# Design review: a nanobody against an actinomycete NUDIX protein

The target is a NUDIX domain-containing protein from Actinomycetes.

Target sequence: MATPEYVLRLREKIGHDLLLLPGVCAVIVRENAGEREVLLVRRADNGQWTPVTGIADPGEDADTAAVRETLEETGVRIEVDRVTWIETLEPQTYANGDRCQFFDTCLLAHPVGGEARVGDEESTEVRWFPVSALPPMKARFERKVAHALSGDPRVLIGADGR

Starting nanobody: EVQLVESGGGLVQPGGSLRLSCAASRFDLDTYDLYWVRQAPGKGLEWVSEIENDGGETKYPDSVKGRFTISRDNAKNTLYLQMNSLRPEDTAVYYCAAFPDDGYSRFFGGIAYRGQGTLVTVSS

Modelled complex:
């Protein structure tokens, strides 16, 4: 949703200097009519489909952050099954001038309740997609979704998936 | 001051073609993933093409796949969209945009840079 308050307070002290922040990415999978589906959100700012992403609050573990962000953004309640991929993303400069770098934790999860709907203004659409007909996404997200769906139990590390 | 300036829009008949350009000034396009997005009257933004910084991979939604081609010329600091077989539903204001490629931009104001747009009207 909005910039977390603790980030705003840090910005009062450091301006736009680089912050390393804890990010989460949730690949949420259900079975429907014999086919697996993935929950995706359509970004209001660029119209692209992505998994649910979010920033962990202070004291929050990655699974707790994923559950909270998914509920806020989509109305879906989830349980996290496992970590699938951990990488530190390249630093970026955002529209507000802030520089951030994300320590990104990707998680596999499944729904336990709620109905998928737009939960905030940052998404225009929330939808379950069959795995056979996923929309185009950024390559990083496509790799993370593919790994989470693969049945491979390894937690991959870094951009190269080692 | 960083600027992205779109050009090449106009009125075209169904089945026609247009090539849009996006010129950057005081901004190096080769360090960002680059996009064309569009907004039809009364609708939200729709992504229509992406060219990734890393590897130069291109991606398109089904609505334009096979008809639109994104490309970049880093020496000229310019992004292009070749639009073929245009349909009335392609009528929109088209914007070029540069985004961080991490998926967290929504927490920090969204689009890093976007131009003012160029109107494409597809009509008889």

Numbering is sequential along each chain, not by an antibody scheme. The target site combines hydrophobic strand residues (L21, I55, Y94, F102), a polar stretch around Q92, and charged residues including R43, D45 and K138. The nanobody engages it mainly through CDR3.

All structures and binding effects here are predicted by computation, and none is measured in a laboratory. Each variant is compared with its parent, the best design up to that point.

## 1. F108L

F108L, in CDR3, is predicted to bind more tightly and becomes the parent. The leucine keeps the phenylalanine's contacts with target I55, Y94 and F102, and trades C100 for L21. A smaller aliphatic side chain may fit this hydrophobic patch better, even though some hydrogen bonds are lost elsewhere.

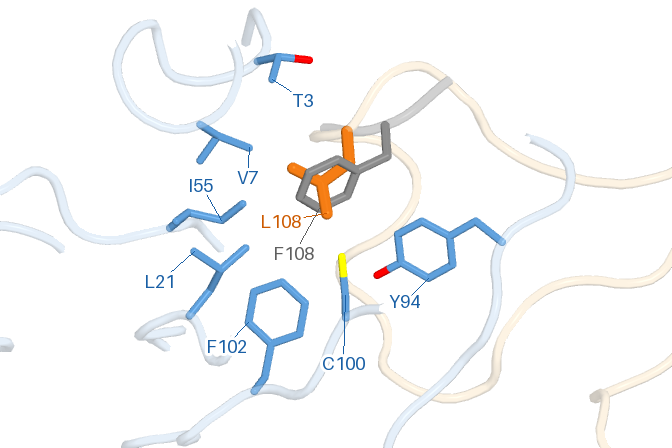
F108L, with the old side chain in gray, the new one in orange, and target residues including L21, I55, Y94 and F102 in blue. The close-ups each come from a single predicted structure, whose polar contacts are dashed; the description keeps to bonds found in a majority of the models.

## 2. L108Y

With L108Y, predicted affinity is lower, so leucine stays. The tyrosine still touches target Y94 and reaches V7 and C100, but gives up L21, I55 and F102. This patch appears to suit leucine better than either aromatic ring.

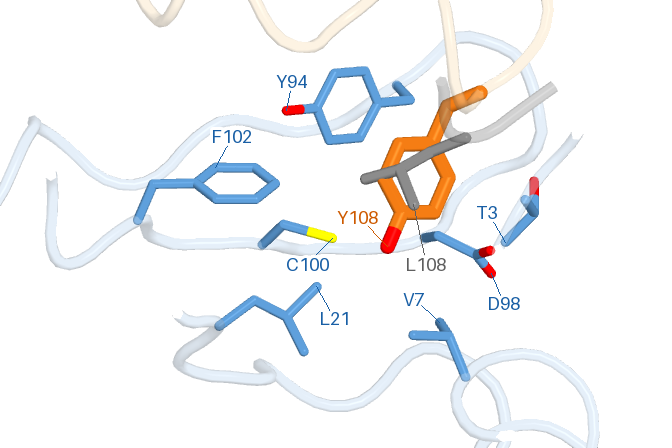
L108Y among target V7, L21, Y94 and C100.

## 3. E52Y

The CDR2 edit E52Y is predicted to bind more weakly and is dropped. The glutamate lies against target A139 and hydrogen-bonds to its backbone, whereas the tyrosine shifts to M137 and K138. Binder E50 also loses its salt bridge to K138, so the ring may disturb the local polar arrangement.

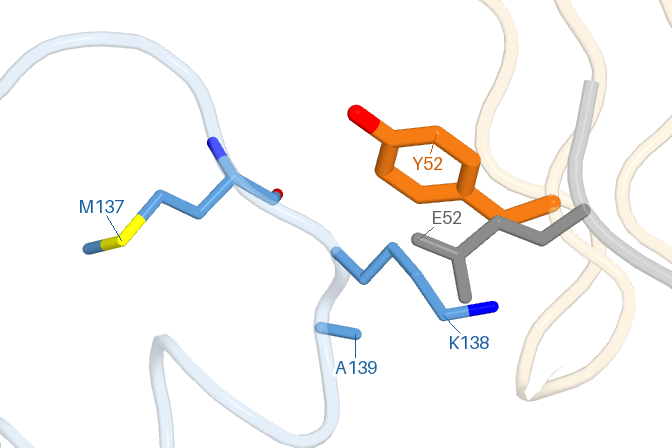
E52Y beside target M137, K138 and A139.

## 4. Y32P + F107L

Predicted affinity is lower for Y32P + F107L, and neither edit is kept. In CDR1, proline removes the tyrosine's hydrogen bond to the target T93 backbone. In CDR3, leucine retains target M1, G54 and I55 but loses T53 and a backbone hydrogen bond to T3. Either edit could be responsible.

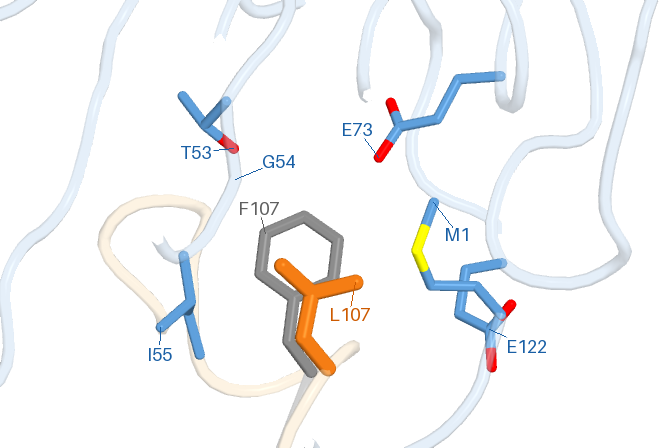
F107L near target M1, T53, G54 and I55.

## 5. R106L

R106L, in CDR3, is predicted to bind more weakly, and the parent stands. The arginine sits close to the like-charged target R43 but hydrogen-bonds to T53. Leucine touches R43, D45 and E122 without that bond. Placing a nonpolar group among these charges probably costs more than relieving the repulsion saves.

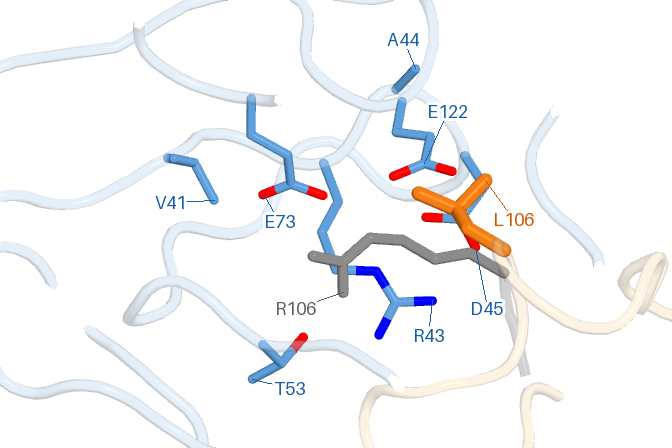
R106L with target R43, D45, T53 and E122.

## 6. F99D + G110Y

Together, F99D + G110Y give higher predicted affinity, and both CDR3 edits carry forward. Position 99 exchanges contacts with target D45 and N46 for salt bridges to R43 and K138, though its new charge lies near the acidic D45. Where glycine has no stable contact, binder Y110 rests against target Y94 and D98 and hydrogen-bonds to the latter. This variant cannot separate the two contributions.

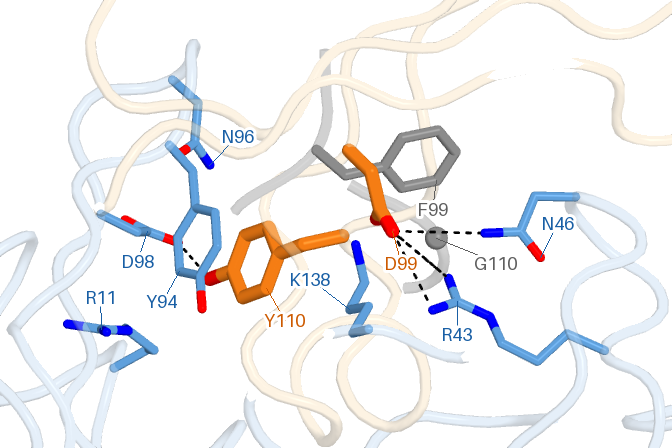
F99D + G110Y with target R43, Y94, D98 and K138.

## 7. G103D

G103D leaves predicted affinity about the same and is not adopted. This CDR3 glycine already hydrogen-bonds to target T53 through its backbone. Aspartate also bonds to T53, and adds a salt bridge to R43 and contact with F141. The cost of stripping water from the carboxylate may cancel those gains.

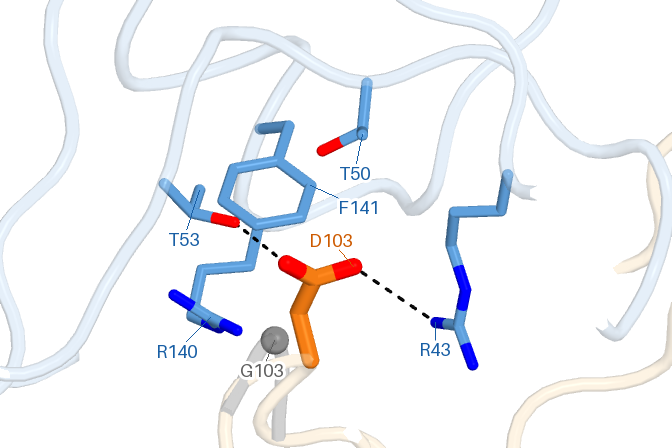
G103D near target R43, T53 and F141.

## 8. N53R

N53R is predicted to bind more tightly and becomes the parent. The CDR2 asparagine makes no lasting contact, while arginine hydrogen-bonds to target Q92. Its long, flexible side chain plausibly carries hydrogen-bond donors across a gap that asparagine cannot span.

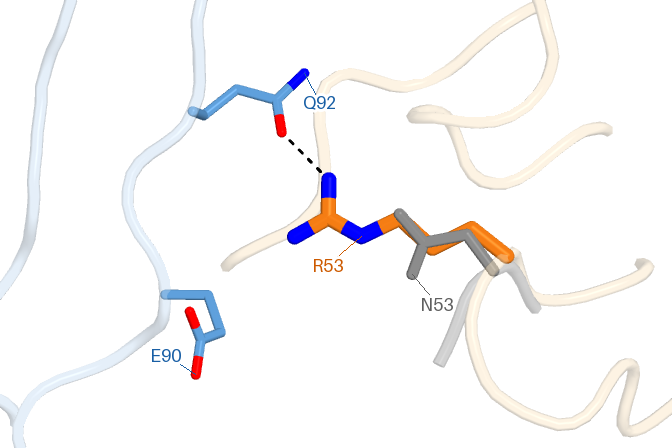
N53R beside target E90 and Q92.

## 9. D102Y

For D102Y, in CDR3, predicted affinity is lower, and aspartate stays. Both residues touch target L89 and make a backbone hydrogen bond to R140, but tyrosine leans on R140 instead of target F102. Binder G103 loses its bond to target T53 and binder Y104 loses contact with I55, suggesting that the ring unsettles the loop.

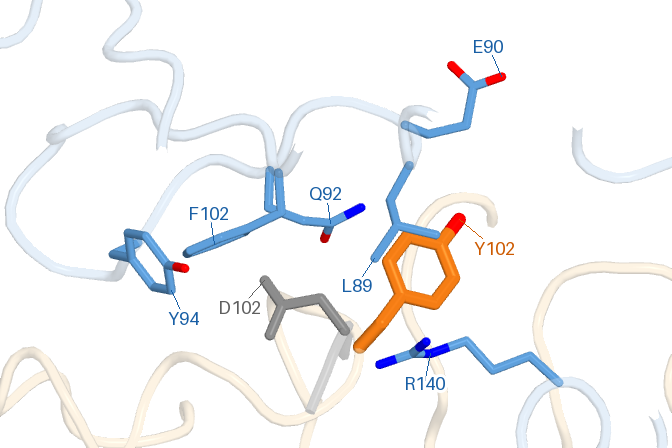
D102Y with target L89, F102 and R140.

## 10. E57Y + G103D

E57Y + G103D is predicted to bind about as tightly as the parent, which is retained. In CDR2, tyrosine firms up the glutamate's marginal contact with target A139. Aspartate again adds target R43 and F141 to the glycine's T53 contact. The added contacts bring no evident net benefit.

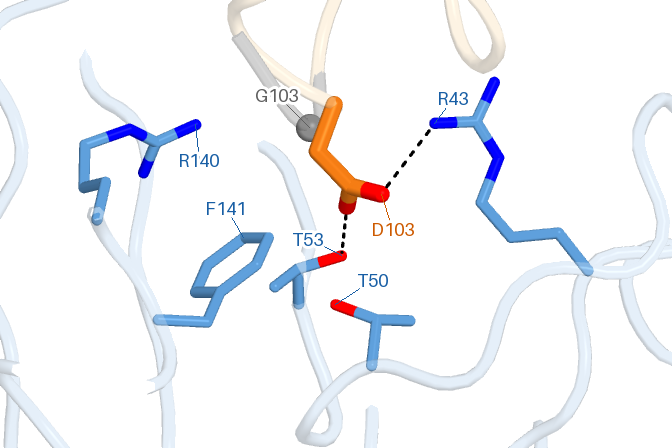
G103D in the paired variant, with target R43, T53 and F141.

## 11. D101S

Predicted affinity is higher with D101S, and this CDR3 edit is kept. The aspartate only grazes target K138, whereas serine hydrogen-bonds to Q92 through both backbone and side chain. Binder T31 also gains hydrogen bonds to Q92. This network seems to outweigh losses elsewhere, including the salt bridge from binder E50 to K138.

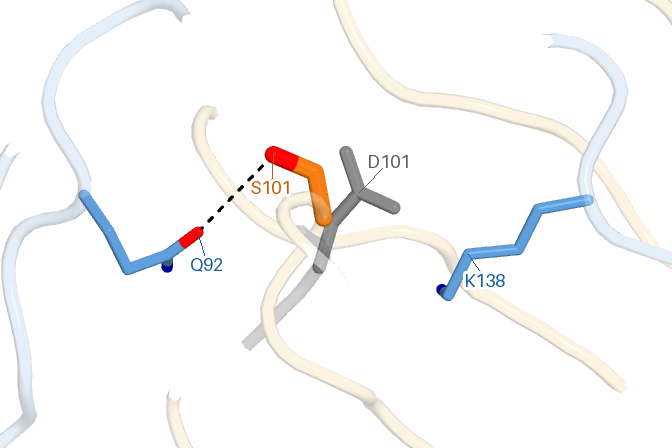
D101S with target Q92 and K138.

## 12. F107Q

F107Q makes little difference to predicted affinity, so phenylalanine remains. The ring lies against target T53, G54, I55 and E122. Glutamine instead hydrogen-bonds to the T53 side chain and the backbones of T53 and I55, apparently an even exchange of packing for polar contacts.

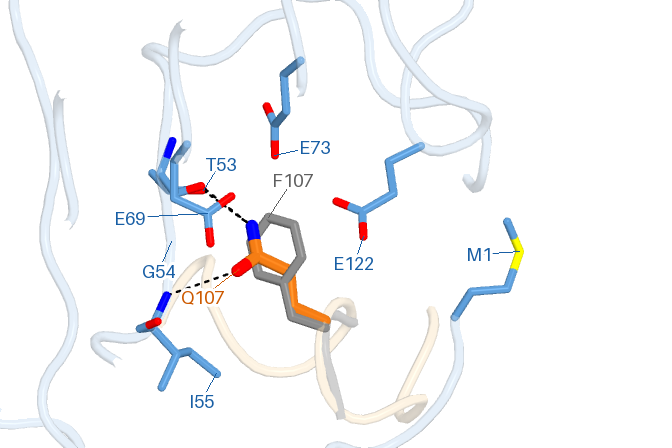
F107Q near target T53, G54, I55 and E122.

## 13. E50D

With E50D, predicted affinity is essentially unchanged, and the parent stands. This CDR2 glutamate only brushes target Q48 and K138 in the parent, and the shorter aspartate holds no contact. There is probably little to lose here.

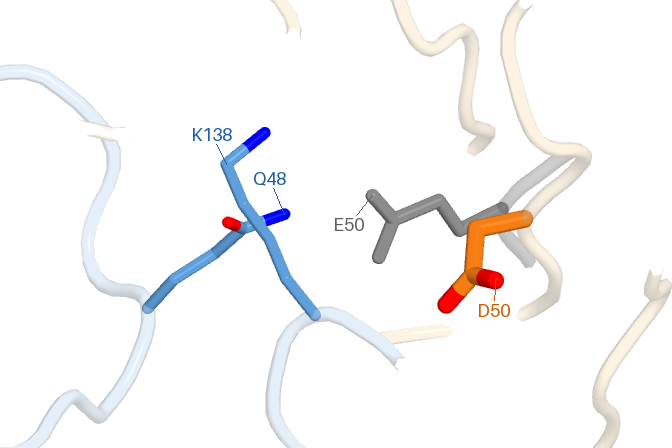
E50D with target Q48 and K138.

## 14. R53G

R53G is predicted to bind more weakly and is discarded. In the current parent, the arginine lies along target E90 and hydrogen-bonds to the P91 backbone. Glycine does neither, and binder T31 and P100 also lose contacts, so the arginine may help seat the neighboring loops.

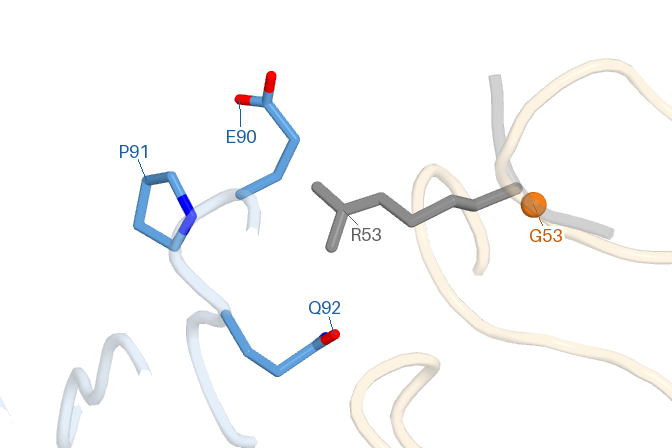
R53G beside target E90, P91 and Q92.

## 15. T31S

The CDR1 edit T31S leaves predicted affinity about level and is not carried forward. Serine keeps the threonine's hydrogen bonds to target Q92, but not its packing there or its bond to the T93 backbone. Binder S101 also loses a bond to Q92. The retained hydroxyl may be enough at this position.

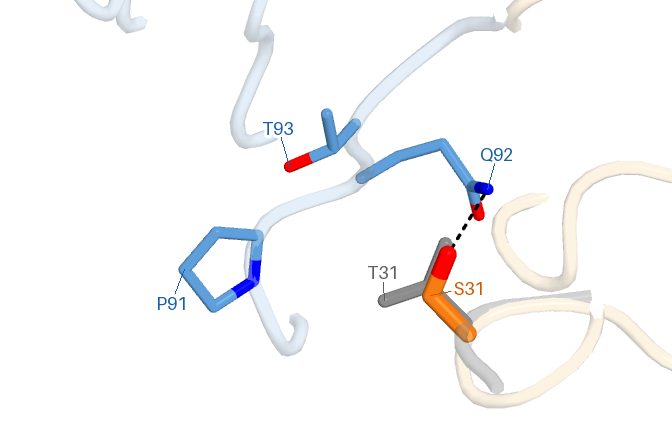
T31S next to target P91, Q92 and T93.

## 16. P100V

P100V, in CDR3, gives lower predicted affinity, so proline stays. Valine still touches target Q92 and Y94 but lacks the backbone hydrogen bond to K138, and binder T31 and S101 lose part of their hold on Q92. The proline ring likely maintains a loop shape that supports these contacts.

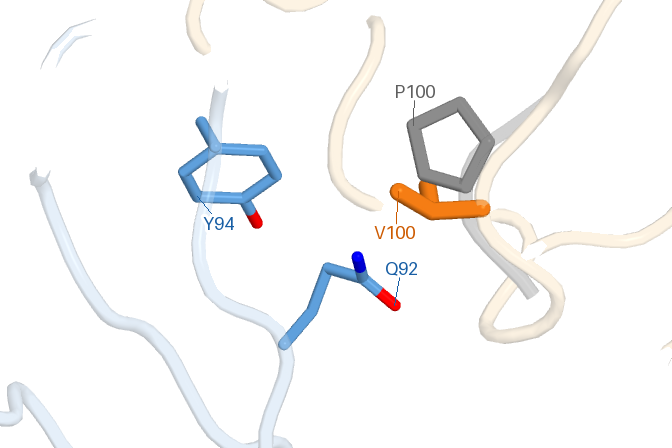
P100V with target Q92 and Y94.

## 17. R53Y

R53Y is predicted to bind more weakly, and arginine is retained. Tyrosine scarcely reaches target E90 and loses the bond to the P91 backbone. Binder T31 and P100 shed the same contacts as with glycine, suggesting that bulk alone cannot replace arginine's reach, charge and donor groups.

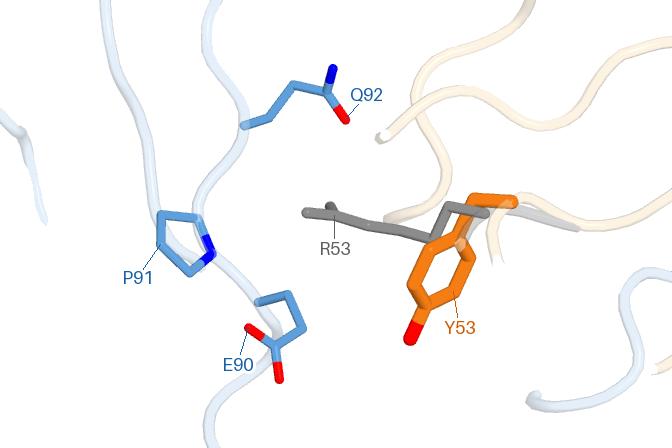
R53Y near target E90, P91 and Q92.

## 18. D99G

Predicted affinity is about the same with D99G, and the parent is kept. Glycine loses the salt bridges to target R43 and K138, but also removes the like-charge pairing with D45, while binder E50 regains its bridge to K138. These effects may balance. The result hints that Y110 drives the gain in variant 6, although the parent has changed since then.

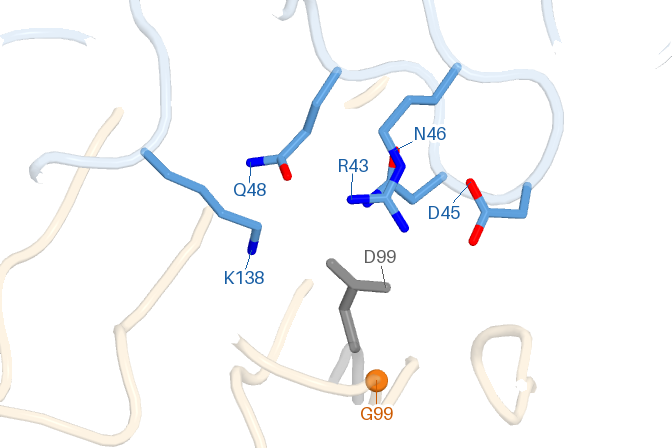
D99G among target R43, D45 and K138.

## The best design

Variant 11 is the best overall. It carries N53R + F99D + D101S + F108L + G110Y, and its predicted affinity is far higher than that of the starting design, with a confidently modelled interface.

Final sequence: EVQLVESGGGLVQPGGSLRLSCAASRFDLDTYDLYWVRQAPGKGLEWVSEIERDGGETKYPDSVKGRFTISRDNAKNTLYLQMNSLRPEDTAVYYCAADPSDGYSRFLGYIAYRGQGTLVTVSS

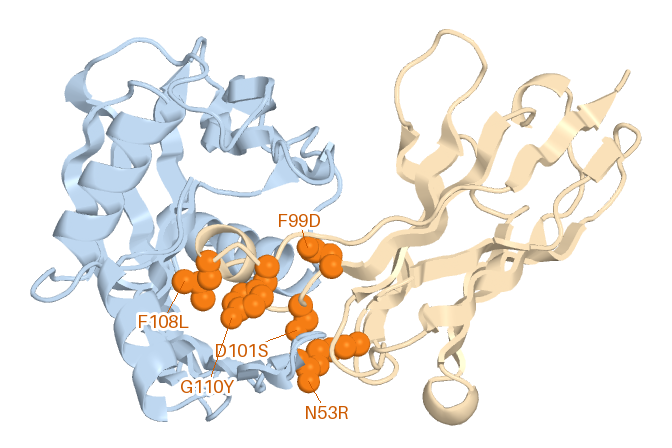
The final complex, with the target in pale blue, the binder in pale orange, and side chains that differ from the start as orange spheres.

## What this target wants from a binder

The predictions favor a CDR3 that covers the target's hydrophobic strands, with leucine at 108 against L21 and I55, and probably tyrosine at 110 against Y94 and D98. Binder Y104 is extensively engaged, hydrogen-bonding to target V24 and D104, but no variant tests its importance.

Along target E90 to T93, they favor hydrogen bonding from arginine at binder position 53 and small hydroxyl residues at 31 and 101, supported by proline at 100. Elsewhere, binder E52, D102 and R106 each fare better than the one replacement tried.

Predicted affinity is lower with aromatic rings at 108, tyrosine at 52, 53 or 102, glycine at 53, valine at 100, leucine at 106, and the pair Y32P + F107L. Position 107 accepts phenylalanine or glutamine, and 50 accepts either acid. Salt bridges to target R43 are a poor guide on their own, since aspartate at binder position 99 or 103 is predicted to do about as well as glycine.